Biochemist: What surface of the target does this 68-residue minibinder cover? The target is a chromo shadow domain-containing protein from Macrosiphum euphorbiae.

Target sequence: MANIATPTTKSFYVFNGFEAGLKPRDIINLKNYNGQNYFLIKWWKTEDPTFVKTEVANARCPLLVCEFYQKHTVFKGATILSKGKRNLT

Starting binder: QFVINPGGFIIATSKKAARALFREIEKFYRTVLKNPGSSDSRRAIRIIKRILARNSKGISLYPDDDNQ

Structural biologist: It covers a largely hydrophobic helical patch, including target P62, L63, C66 and Y69, and the neighbouring strand from T73 to F75. The binder's two helices lie across this surface, while its second strand makes backbone hydrogen bonds to target H72. Every structure and binding outcome we discuss is computed, not measured.

Biochemist: What does A12L do in the binder's second strand?

Structural biologist: Predicted affinity stays about level. Alanine only grazes target A78, whereas leucine rests against target F75. But the pose shifts and binder A44 leaves target C66, so gains and losses may cancel. The starting sequence remains the working design.

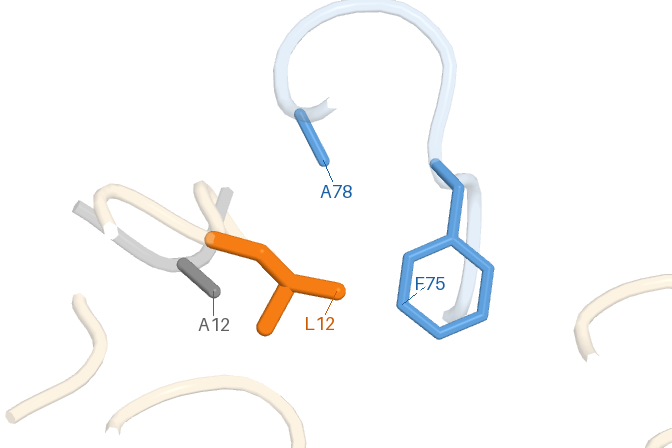
A12L beside target F75 and A78, with the old side chain gray, the new one orange and target residues blue. Here and below, any dashes link polar atoms that lie close in one sampled model; the text counts only contacts that most of the models share.

Biochemist: And A12L/T13E/L61K, adding changes in a loop and the second helix?

Structural biologist: Predicted affinity rises, and this variant becomes the working design. Binder L12 again meets target F75. Position 13 has no stable partner before or after, and K61 gives up the leucine's contact with target F75. Since A12L alone makes little difference, one or both added changes seem to matter, though the contacts don't show why.

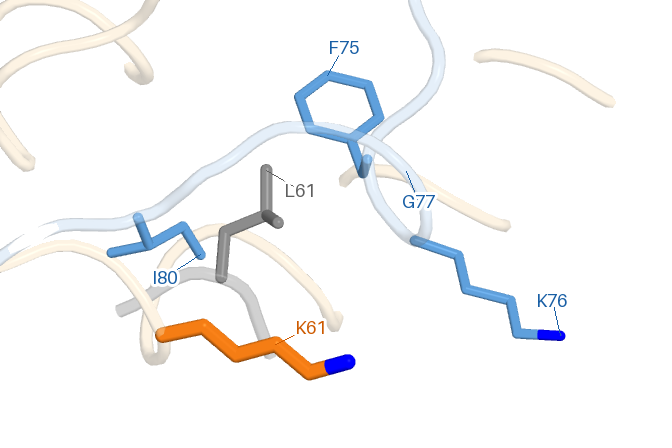
L61K with target F75, K76, G77 and I80.

Biochemist: How about I10E/I47L/N55E, across the second strand and second helix?

Structural biologist: It falls in predicted affinity. Binder I10 lies against target F68 and H72 and bonds to the H72 backbone; glutamate keeps none of this. L47 holds target C66 but loses Q70, while binder position 55 stays on target F75. A charge may be unwelcome at the greasy site around position 10, but these changes aren't separated.

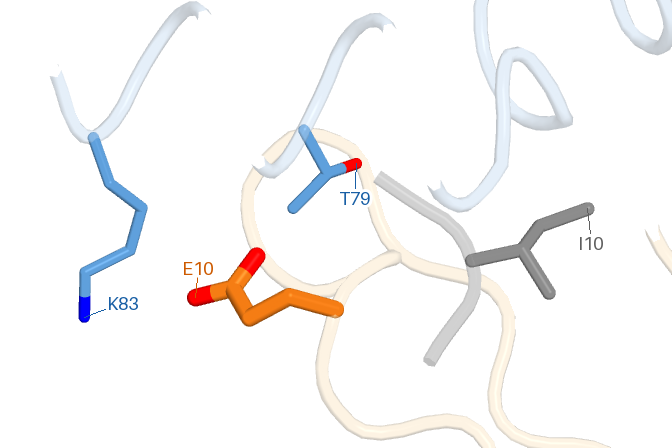
I10E with target T79 and K83, the old binder overlaid on the new pose.

Biochemist: What happens with D40E in the second helix?

Structural biologist: There is a rise in predicted affinity, and E40 joins the working design. Aspartate touches target L63, while glutamate, one methylene longer, reaches P62 too. The pose shifts, giving binder I10 a backbone hydrogen bond to target V74 and bringing I11 and L12 against target K76 and T73. The extra reach plausibly helps the binder settle with its strand better paired.

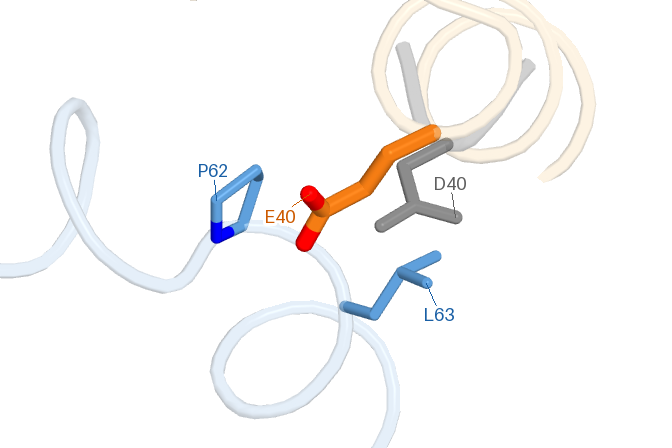
D40E beside target P62 and L63.

Biochemist: And I47Q/G58K, both in that helix?

Structural biologist: Predicted affinity falls sharply. In the working design, I47 sits against target C66 and Q70, and G58 skims target F75. The variant has no reliably modelled pose, so its contacts can't be described. Making a hydrophobic contact residue polar may contribute.

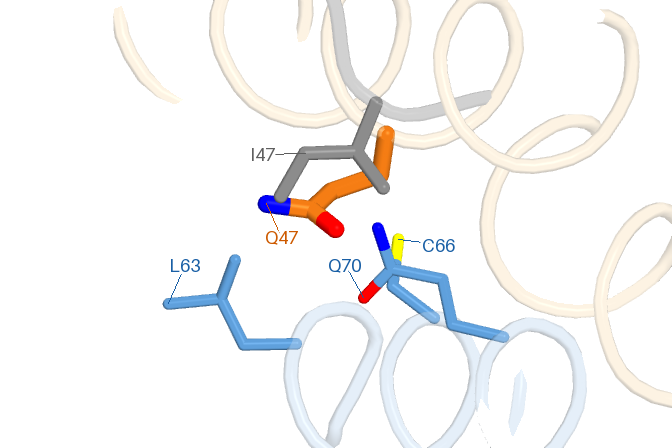
I47Q with target L63, C66 and Q70, the variant overlaid on the earlier design's pose.

Biochemist: What does G58K do alone?

Structural biologist: Predicted affinity falls, though less steeply, suggesting that I47Q adds harm of its own. Lysine makes fuller contact with target F75 than glycine does, but the binder moves, losing the backbone bond to target V74 and L12's contact with target T73. Added bulk here may disturb the strand pairing.

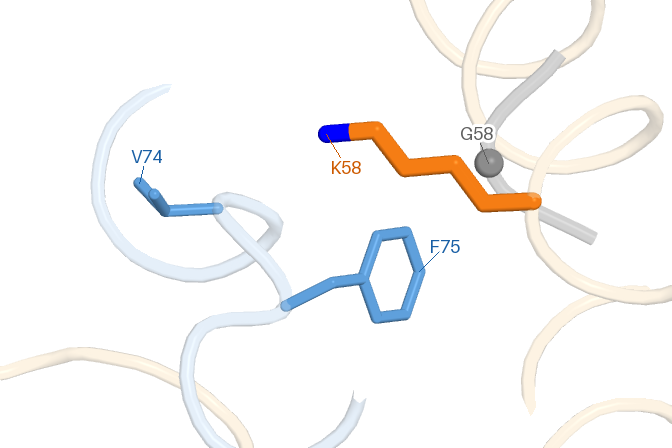
G58K near target V74 and F75.

Biochemist: What about F2D/A18R/N55Y, in the opening loop and the two helices?

Structural biologist: That brings a large fall in predicted affinity. D2 forms a salt bridge with target K31, where F2 has no stable partner. R18 loses alanine's faint touch on target F75, and binder position 55 switches from target F75 to T73. The binder's N-terminus gains backbone bonds, but I10's bond to target V74 disappears, so the new contacts may come at the expense of a better pose.

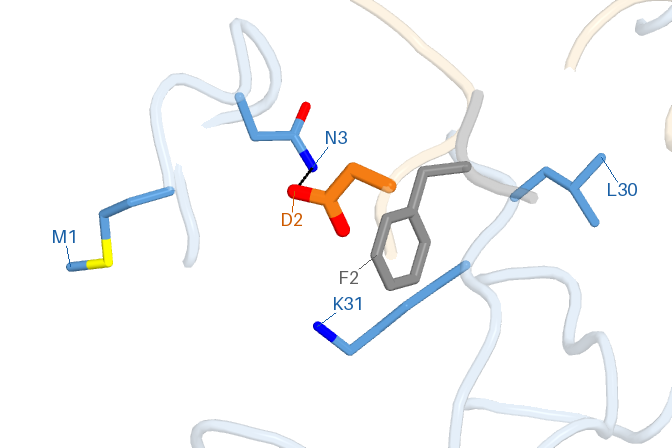
F2D with target M1, N3, L30 and K31, the old binder overlaid on the new pose.

Biochemist: And I10Q in the second strand?

Structural biologist: Predicted affinity falls. Isoleucine nestles against target L30 and F68 and pairs with the backbone of H72 and V74. Glutamine holds no lasting contact, and binder I11 and L12 lose contacts too. Although those hydrogen bonds belong to the backbone, a hydrophobic side chain probably keeps the strand placed to make them.

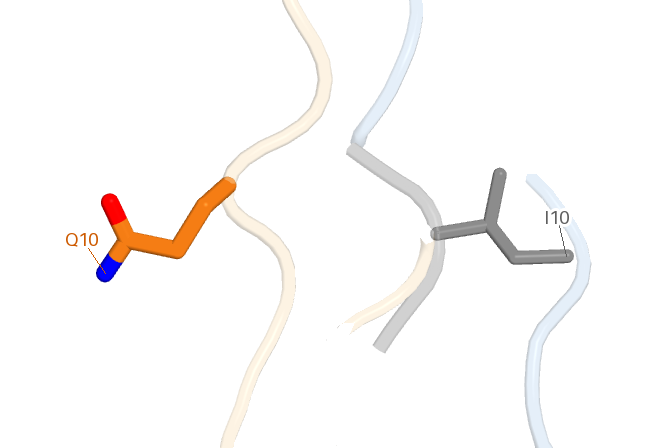
I10Q with the old binder overlaid on the new pose and no target residue near enough to draw.

Biochemist: How does E24S/F28S/N55L fare, with two changes in the first helix and one in the second?

Structural biologist: Predicted affinity falls a long way. Binder F28 spans target N58, P62, V65, C66 and Y69, whereas serine offers only a hydrogen bond to N58. S24 loses glutamate's hydrogen bond to target N37, and L55 stays on target F75. Removing the ring from that hydrophobic patch is a likely cost, though it isn't isolated.

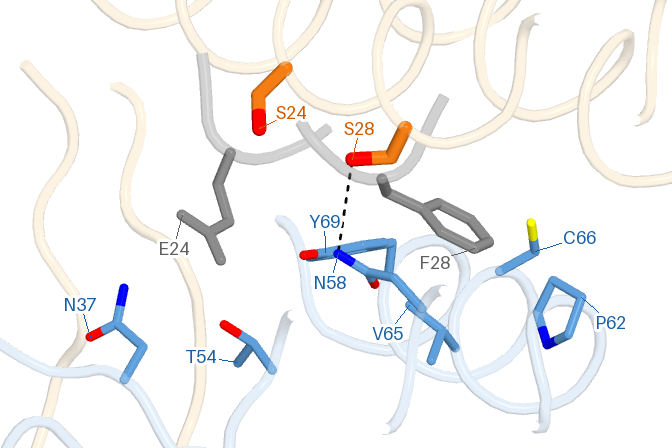
F28S and E24S with target N37, T54, N58, P62, V65, C66 and Y69.

Biochemist: And N5S/I11V, one in each strand?

Structural biologist: Here predicted affinity falls. S5 loses asparagine's slight touch on target N29, and the shorter V11 only brushes target K76, which isoleucine contacts firmly. The bond from binder I10 to target V74 also goes. Either change could be loosening the strand.

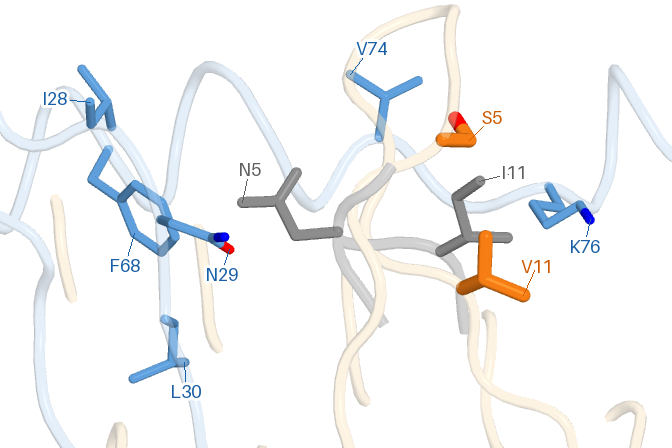
I11V and N5S with target I28, N29, L30, F68, V74 and K76.

Biochemist: What comes of I10L/N55D?

Structural biologist: A fall in predicted affinity. L10 keeps target F68 and the H72 backbone bond, but loses L30 and the V74 bond. D55 still contacts target F75. Isoleucine's branching near the backbone may suit this strand better than leucine's shape, although the new charge could also contribute.

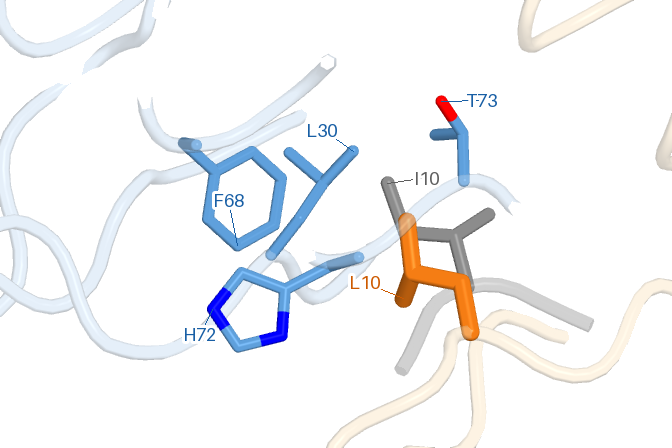
I10L with target L30, F68, H72 and T73.

Biochemist: And E40L in the second helix?

Structural biologist: Predicted affinity falls steeply. Leucine touches target P62 and L63 just as glutamate does, yet the pose shifts and the strand contacts gained with D40E vanish. The local contacts don't explain this. With aspartate also behind glutamate, the position may need both length and a charged tip.

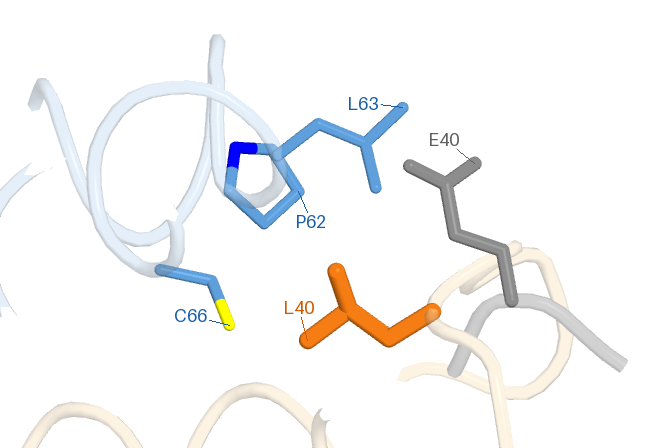
E40L with target P62, L63 and C66, the old binder overlaid on the new pose.

Biochemist: What about F9H/L21Y/F28S, in the second strand and first helix?

Structural biologist: The fall in predicted affinity is large. Binder position 9 moves from target H72 to V74. Y21 keeps leucine's contact with target Y69, adds L30 and T73, and hydrogen-bonds to T73. S28 trades the ring's broad packing for hydrogen bonds to target N58 and Y69. Both variants containing F28S fare badly, hinting that polar bonds don't replace that ring.

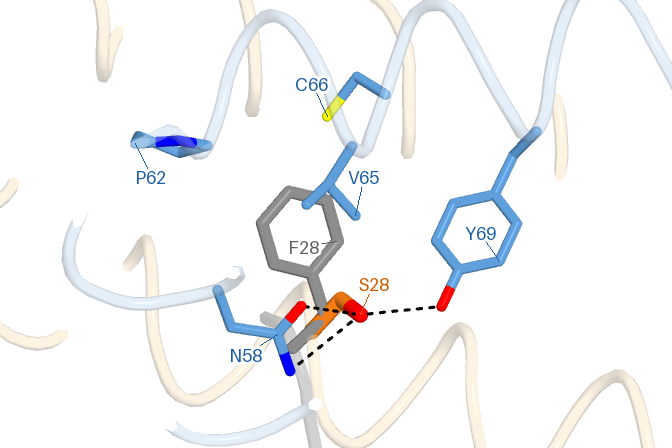
F28S with target N58, P62, V65, C66 and Y69.

Biochemist: And I4V/N55I, in the first strand and second helix?

Structural biologist: Predicted affinity rises sharply, and both changes enter the working design. V4 rests on target L30, where I4 has no stable contact. I55 keeps target F75 and adds L88, hydrophobic neighbours that plausibly suit isoleucine better than asparagine. Neither change can take the credit alone.

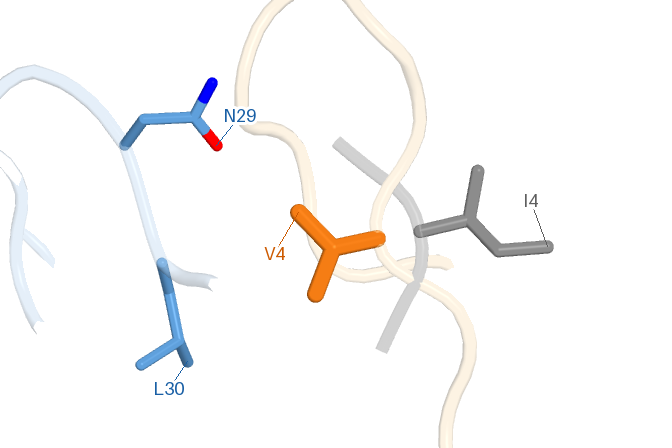
I4V near target N29 and L30.

Biochemist: What does I10H do in the second strand?

Structural biologist: Predicted affinity falls heavily. I10 now lies against target L30 and Y69 while pairing with H72 and V74; histidine merely grazes V74. Binder G8 also loses its bond to target H72. As with glutamate and glutamine, a more polar side chain seems unable to anchor the strand.

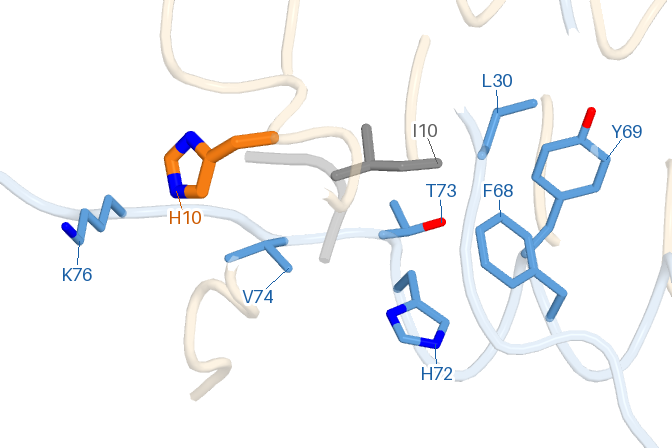
I10H with target L30, F68, Y69, H72, T73, V74 and K76.

Biochemist: And I11V/I25V, in the second strand and first helix?

Structural biologist: Predicted affinity is essentially unchanged, so the working design stays. V11 keeps target K76 but loses V74, and V25 still meets target Y69. Trimming both seems tolerable. That casts some suspicion on N5S in the earlier pair, although the background differs.

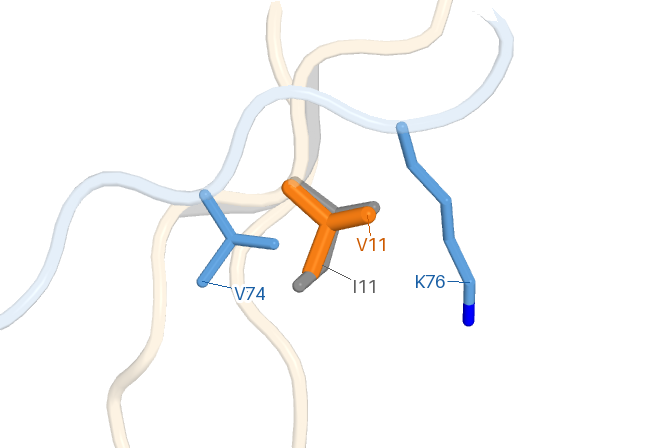
I11V beside target V74 and K76.

Biochemist: Which design comes out best overall?

Structural biologist: The one carrying I4V/A12L/T13E/D40E/N55I/L61K, with a confidently modelled interface and predicted affinity far above the start.

Final binder: QFVVNPGGFIILESKKAARALFREIEKFYRTVLKNPGSSESRRAIRIIKRILARISKGISKYPDDDNQ

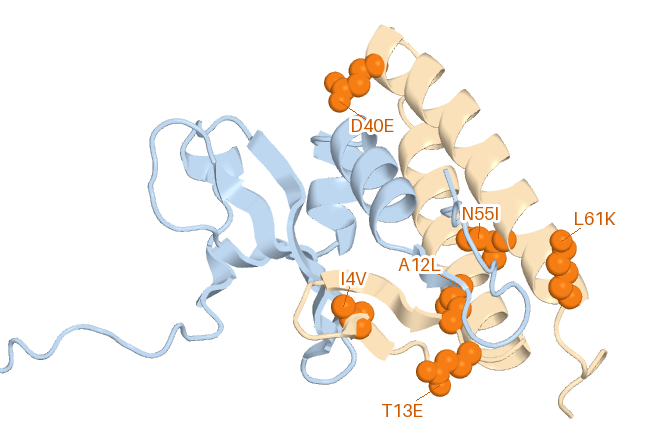
The whole final complex, with the target pale blue, the binder pale orange and side chains that differ from the start as orange spheres.

Biochemist: So what does this target want from a binder?

Structural biologist: The predictions favor a binder strand paired with the backbone of target H72, V74 and K76, anchored by isoleucine at position 10, with L12 lying against target T73 and F75. On the binder's helices, they favor glutamate at 40 beside target P62 and L63 and, less directly, an aromatic ring at 28 and a hydrophobic side chain at 47 around target C66. Binder V4 and I55 are favored as a pair, reaching target L30 at one site and F75 and L88 at another.

They disfavor polar residues at binder position 10, leucine at 40, lysine at 58 and probably serine at 28. Above all, they argue against adding a local contact at the cost of the strand pairing.